# Mutational analysis of a minibinder against a Pseudomonas AAA family ATPase

The target was an AAA family ATPase from Pseudomonas.

Target sequence: MVFQTKEADVIFVAGIHGSGKTTFCSGLSKALGVPTYSASTLIKAWSKDQSWSEDKRARQIRENQHALISAVNAVKRHTPFFILDGHFVLLSSDGSATSIDSKVFDELQITGTILVQSAPEIVAERLTLRDRATWKIPLIVELMNAEREQAIKYCLSREIPYVIRNGDTPLDMDDGFLYEVSAWPKNVSPRS

Starting binder sequence: MERLLELLKESYRELGDDLDDILDEKERQGSDSIKANYLAVIFDIKFEADPEFREAAEEIEAE

Predicted structure:
Amino acid sequence: MVFQTKEADVIFVAGIHGSGKTTFCSGLSKALGVPTYSASTLIKAWSKDQSWSEDKRARQIRENQHALISAVNAVKRHTPFFILDGHFVLLSSDGSATSIDSKVFDELQITGTILVQSAPEIVAERLTLRDRATWKIPLIVELMNAEREQAIKYCLSREIPYVIRNGDTPLDMDDGFLYEVSAWPKNVSPRS
Amino acid sequence: MERLLELLKESYRELGDDLDDILDEKERQGSDSIKANYLAVIFDIKFEADPEFREAAEEIEAE
């Protein structure tokens, strides 16, 4: 182990692909004045050589978990408070949903969760455009439900505060959501 | 420093990503410090994780 884990406050923004997380995280980053990182981008940065083979998917999942934990530890060396967007549930190549091991989130030491959701029809439209392939509404609903259930289950079991947001609702200054998130317990004390 | 930034951009292009777009977004999030912090984080990640990137970066620094 080359690195020592540092304490940080990590807001985890969850939601399936197509939920509007990217736009939501950009607005939240601006509103809170903290940086945001994508789990997928951090994994790619850490594990470039490991992503080139389709036939290694099971090993790839475990290696991605290690890569994510390692990359987030690097983030913590540079900032004590940040946003990390990702997922609690992954879609496997056989079409089934697989929950990410809770130990991964324990290692990440997330301190609050925002679950971003959109109407299934909007998600389907976004993913169809992105993938140039039709996405079925029932599958999207199944993935959204699995993501929500796992996020809530994890947060309740670890006493991590969470909120659910519509990804298509703009953040603004009259929104009590920002005040609630700003009031969440912090691991890192403010500087005096 | 400019050569190290180009090395990072090349590494991102190999992954199908445009680092310039990412950095522009970080700058829009409100400060040069967010952009600079992102660059420092990504450099540390690549330096630790990618032996080919590390070797190339060390050659640049030795010049």

All structures described here, and all effects of mutations, came from computational prediction rather than measurement.

## Trial 1

Val41→Gln/Glu48→Leu was predicted to diminish binding relative to the reference, the best design so far and at this point the starting sequence. Both positions lay on the binder's third helix. Val41 had nestled among target Tyr37, Val75 and His78, while Glu48 had rested against target Trp46 and formed a salt bridge with Arg77. The variant could not be placed reliably on the target. A polar amide in a largely nonpolar site and the removal of a negative charge were both plausible causes.

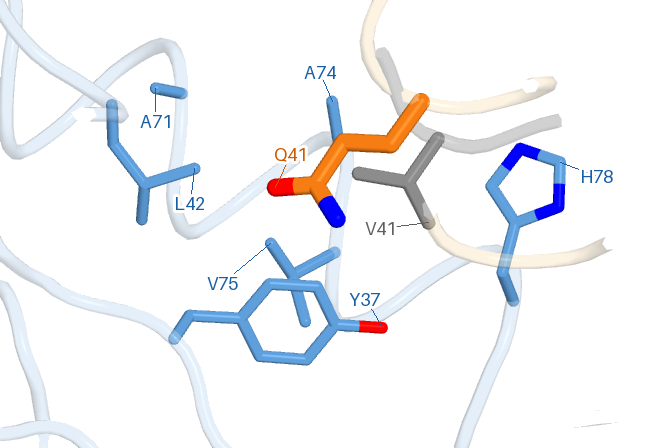
Val41→Gln, with the variant overlaid on the earlier design's pose, near target Tyr37, Val75 and His78 (old side chain gray, new one orange, target residues blue). The close-ups each come from a single predicted structure, whose polar contacts are dashed; a bond that most other predictions lack is treated as absent in the text.

## Trial 2

Glu25→His/Glu48→Leu gave a poorer predicted binder than the reference. Glu25, on the binder's second helix, had made a hydrogen bond to target Ser26. Again no dependable binding arrangement emerged. Leucine at position 48, which cannot pair with target Arg77, was common to this trial and the first, making it a suspect, although it was not tested alone.

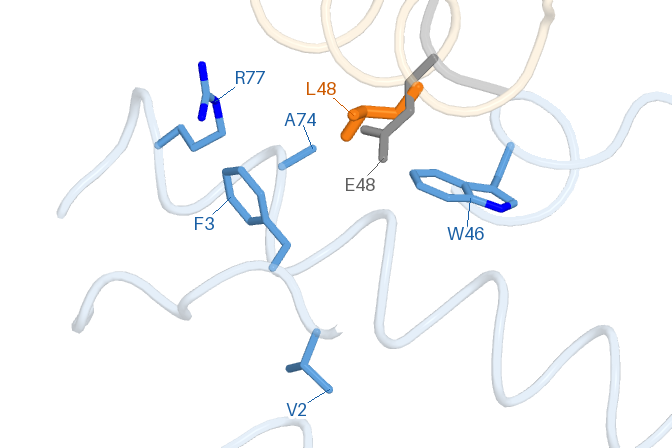
Glu48→Leu beside target Trp46, Ala74 and Arg77.

## Trial 3

Leu15→Asn/Ala40→Val was predicted to stabilize the complex. On the binder's first helix, Leu15 had lain against target Lys44; asparagine kept that contact and added a hydrogen bond to the lysine's backbone. On the third helix, Ala40 had only grazed target His78, whereas the larger valine sat against it. Binder Asn37 also gained a hydrogen bond to target Thr79. Either mutation could have contributed, and both entered the new reference.

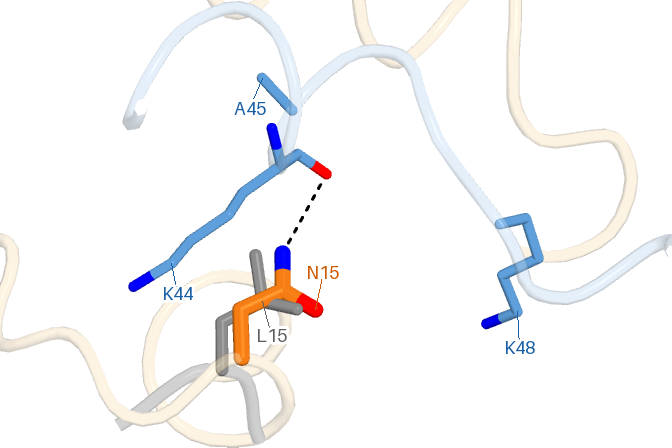
Leu15→Asn near target Lys44, Ala45 and Lys48.

## Trial 4

With Glu25→Tyr/Val41→Asn, the modelled interaction became much weaker. Tyr25 lost the hydrogen bond to target Ser26, only brushing that residue and Thr22. Asn41 still touched target Val75 and made hydrogen bonds to Tyr37 and Thr79, but no longer lay against His78. The binder shifted, losing the salt bridge from its Asp44 to target Arg77 and the contacts of its Gln29 and Ile45 with target Ser29 and Ala74, respectively. The new hydrogen bonds apparently could not compensate for the disturbed fit.

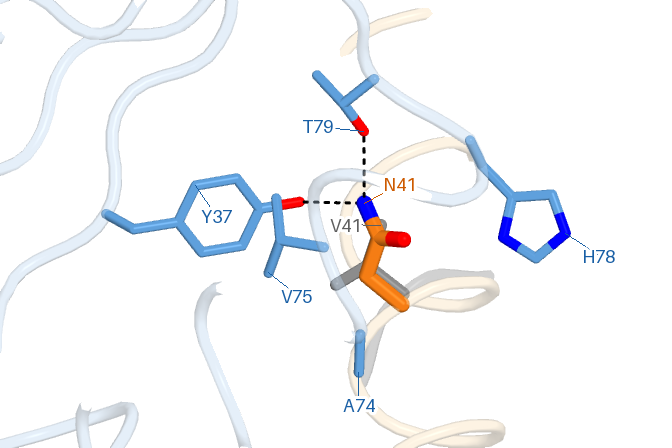
Val41→Asn among target Tyr37, Val75, His78 and Thr79.

## Trial 5

Glu14→Arg/Ala49→Tyr was predicted to destabilize the complex severely. Glu14, on the binder's first helix, had formed a salt bridge with target Lys48, and Ala49, at the end of the third helix, had abutted target Trp46. The model found no convincing placement for the variant. Arginine may have repelled the lysine, and tyrosine may have been too large for the space beside the tryptophan.

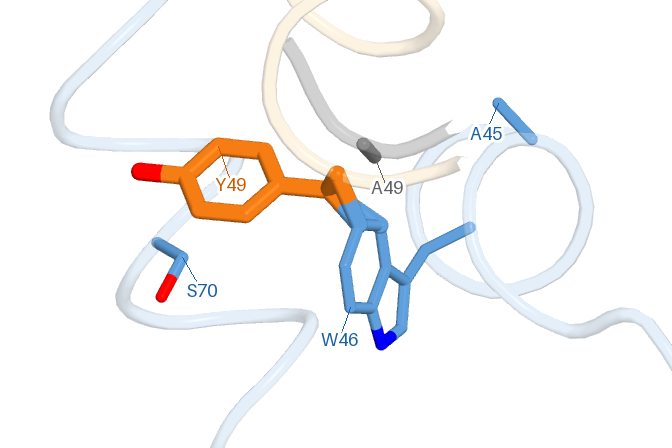
Ala49→Tyr near target Ala45, Trp46 and Ser70.

## Trial 6

Val40→Ser/Ala49→His lowered predicted binding. Ser40 hardly reached target His78, giving up the contact that valine had supplied. His49 still met target Trp46, but the neighboring binder residue Glu48 no longer did, perhaps because the bulkier ring crowded the site. The hydrogen bonds from binder Asn15 to the backbone of target Lys44 and from binder Asn37 to target Thr79 also disappeared.

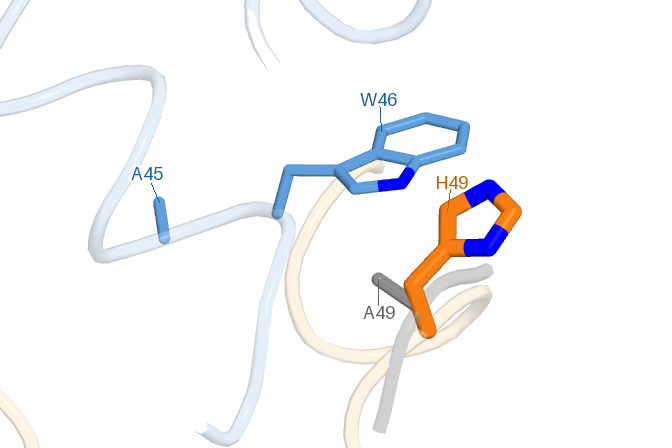
Ala49→His beside target Ala45 and Trp46.

## Trial 7

Asp17→Glu/Ala49→Ser was predicted to boost binding. In the loop after the binder's first helix, the longer Glu17 kept the salt bridge with target Lys44 and also lay along its side chain. Ser49 preserved the contact with target Trp46 and added a hydrogen bond to its backbone, suggesting that a small polar residue suited this position.

Binder Asn37 and Lys46 gained hydrogen bonds to the backbones of target His78 and Ala45, respectively, while binder Glu25, Gln29 and Ile34 lost their respective contacts with target Ser26, Ser29 and Pro35. Both mutations were carried forward.

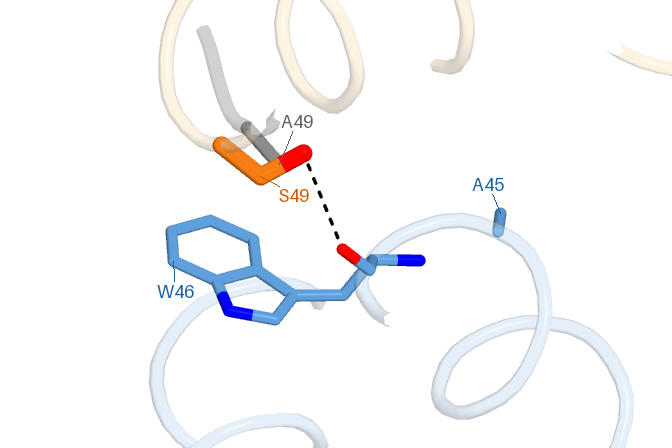
Ala49→Ser next to target Ala45 and Trp46.

## Trial 8

The Asn15→Ala/Lys46→Arg variant was a poorer predicted binder than the updated reference. Ala15 gave up the hydrogen bond to the backbone of target Lys44 and made only glancing contact with Lys44 and Lys48. Arg46, on the third helix, retained the hydrogen bond to the backbone of target Ala45 but brought its positive charge close to target Lys48. Repulsion was a possible explanation, though this trial could not separate the two mutations.

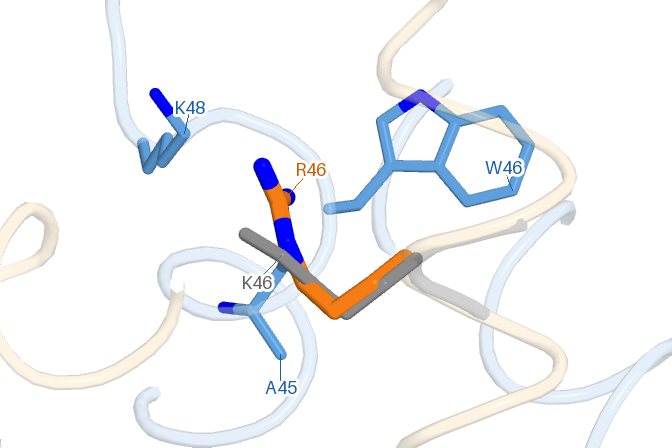
Lys46→Arg near target Ala45, Trp46 and Lys48.

## Trial 9

Asn37→Ser/Tyr38→Asn sharply diminished predicted binding. These neighbors on the binder's third helix had both engaged target Tyr37, a strand residue. Binder Asn37 had made hydrogen bonds to it, to Thr79 and to the backbone of His78, while binder Tyr38 had leaned against it. The variant's position on the target was left uncertain. Serine was probably too short to sustain that network, and asparagine lacked the tyrosine's broad aromatic surface.

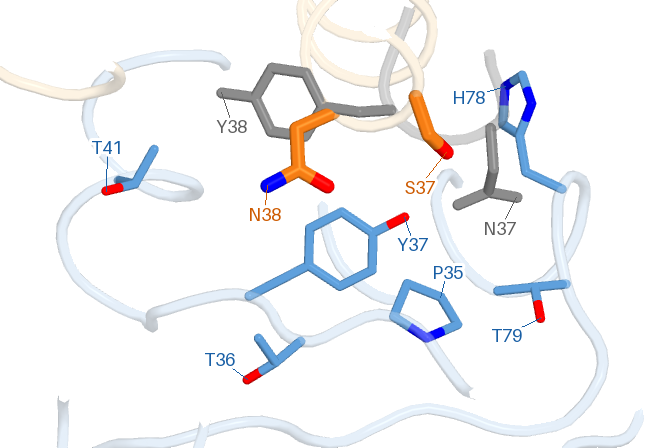
Asn37→Ser/Tyr38→Asn near target Tyr37, His78 and Thr79.

## Trial 10

Glu17→Asp/Asp44→Asn was predicted to destabilize the complex greatly. Returning position 17 to aspartate preserved both the salt bridge and the close contact with target Lys44. Asn44, in the middle of the third helix, still touched target His78 and made a hydrogen bond to it, but the neutral amide lost the salt bridge to Arg77. Binder Asn15 also lost its hydrogen bond to the target backbone, and binder Val41 parted from target His78. The missing charge was the most apparent liability.

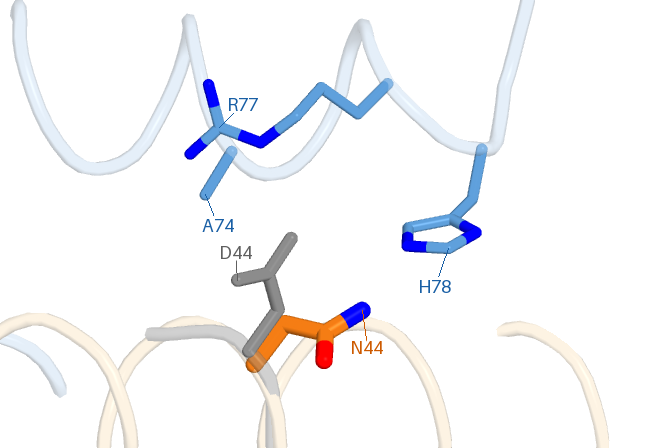
Asp44→Asn beside target Ala74, Arg77 and His78.

## Trial 11

Ile34→Leu/Asp44→Gln produced a far poorer predicted binder. Early in the third helix, Ile34 had only skimmed target Ser29 and Val34, whereas leucine settled against Pro35. Gln44 touched target Ala74, Arg77 and His78 and kept the hydrogen bond to His78, but again the salt bridge was absent.

Binder Asn15 switched its hydrogen bond from the backbone of target Lys44 to that of Ser47, and binder Arg54 reached target Met1. Meanwhile, binder Asn37 and Val41 lost their links to target His78. The added contacts seemingly could not replace those given up.

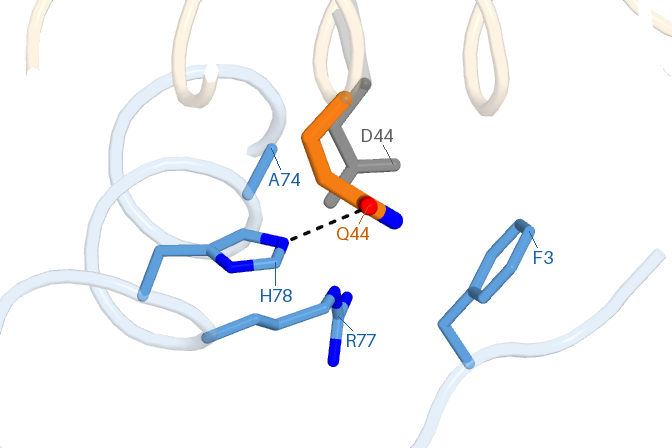
Asp44→Gln near target Phe3, Ala74, Arg77 and His78.

## Trial 12

The modelled interaction weakened with Asp50→Asn/Glu52→Lys. Asp50, in the loop after the binder's third helix, and Glu52, on the fourth helix, had both formed salt bridges with target Lys48. Neither replacement kept a consistent contact with the target. Although binder Glu25 and Ile34 regained their contacts with target Ser26 and Pro35, the result suggested that the lysine preferred acidic neighbors.

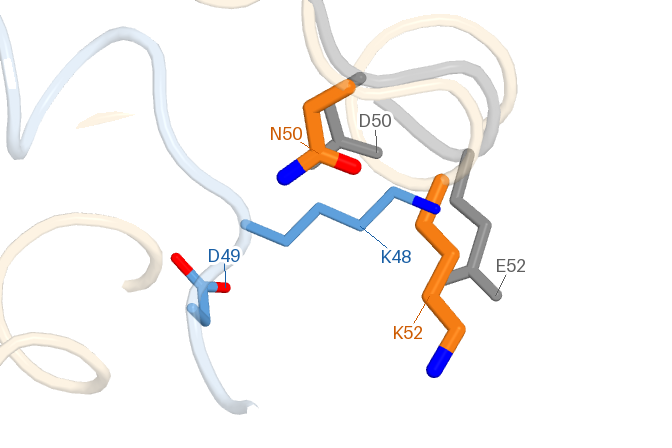
Asp50→Asn/Glu52→Lys near target Lys48 and Asp49.

## Trial 13

Asn15→Asp/Asp44→Glu was predicted to diminish binding substantially. Asp15, whose carboxylate cannot donate a hydrogen bond as the amide could, lost the bond to the backbone of target Lys44 and had no lasting target contact. Glu44 retained all of the aspartate's interactions with target Arg77 and His78, while binder Lys46 lost its hydrogen bond to the backbone of target Ala45. The contacts pointed more toward position 15, but a cost from the longer side chain at position 44 could not be excluded.

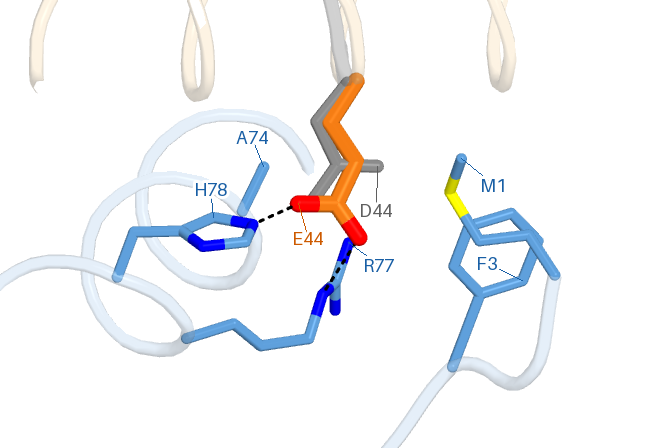
Asp44→Glu beside target Ala74, Arg77 and His78.

## Trial 14

For Val41→Ile/Glu52→Gln, the modelled interaction was far weaker than that of the reference, and no trustworthy complex was obtained. Isoleucine added one carbon where valine had fitted among target Tyr37, Val75 and His78, and glutamine removed a charge that had paired with target Lys48. Since Trial 12 had also removed that charge with a smaller penalty, crowding at position 41 was a reasonable but unproven explanation.

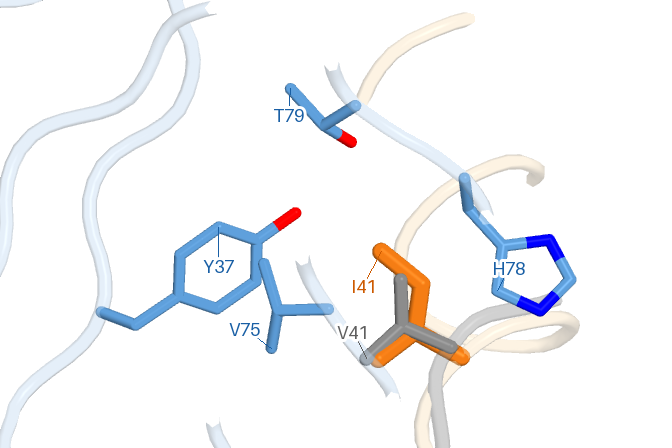
Val41→Ile among target Tyr37, Val75, His78 and Thr79.

## Trial 15

Tyr12→Met/Asn15→Ala was predicted to boost binding strongly. On the binder's first helix, Tyr12 had scarcely met target Ala45, whereas the flexible methionine fitted against it. Ala15 exchanged the hydrogen bond to the backbone of target Lys44 for direct nonpolar contact with that residue. Binder Glu17 gained contact with target Thr41, and binder Glu25 recovered its hydrogen bond to target Ser26, although binder Asn37 lost its bond to the backbone of target His78.

Alanine at position 15 had also appeared in the poorer variant of Trial 8, so its effect probably depended on the accompanying mutation. Here, the two smaller side chains may have let the helix sit closer to the target. This variant became the reference.

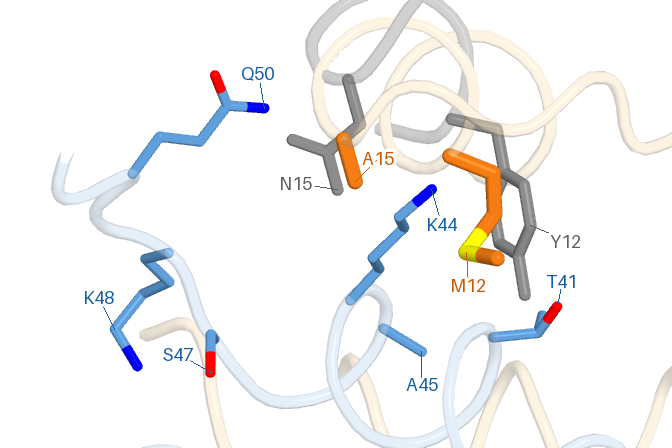
Tyr12→Met/Asn15→Ala near target Thr41, Lys44, Ala45 and Lys48.

## The final design and the target's preferences

The variant from Trial 15 was the best overall, a far better predicted binder than the starting design, with a confidently modelled interface. It differed from the start by Tyr12→Met/Leu15→Ala/Asp17→Glu/Ala40→Val/Ala49→Ser.

Final binder sequence: MERLLELLKESMREAGEDLDDILDEKERQGSDSIKANYLVVIFDIKFESDPEFREAAEEIEAE

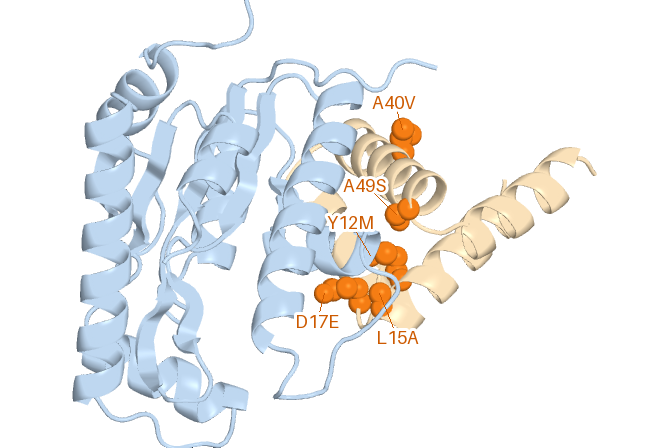
The final complex, with the target in pale blue, the binder in pale orange and the side chains that differ from the start as orange spheres.

Because mutations were made in pairs, preferences at single positions remained inferences. The predictions favored an interface carried by the binder's third helix, with valines at positions 40 and 41 against target His78, and Ile45 against target Ala45, Trp46 and Ala71. Polar and aromatic residues flanked this nonpolar center: binder Asn37 and Tyr38 at target Tyr37, the acidic Asp44 and Glu48 at target Arg77, and a small Ser49 at target Trp46.

Elsewhere, the predictions favored the nonpolar binder pair Met12 and Ala15 against target Ala45 and Lys44, an acid at binder position 17 for target Lys44, and acidic residues around target Lys48. The second helix supplied hydrogen bonds, from binder Glu25 and Gln29 to target Ser26 and from binder Lys26 to the backbone of target Thr36.

The predictions disfavored variants that replaced binder Val41 or Asp44, even conservatively, shortened residues 37 and 38, or put aspartate at position 15, leucine at 48 or a ring at 49. They likewise argued against bringing positive charge close to target Lys48.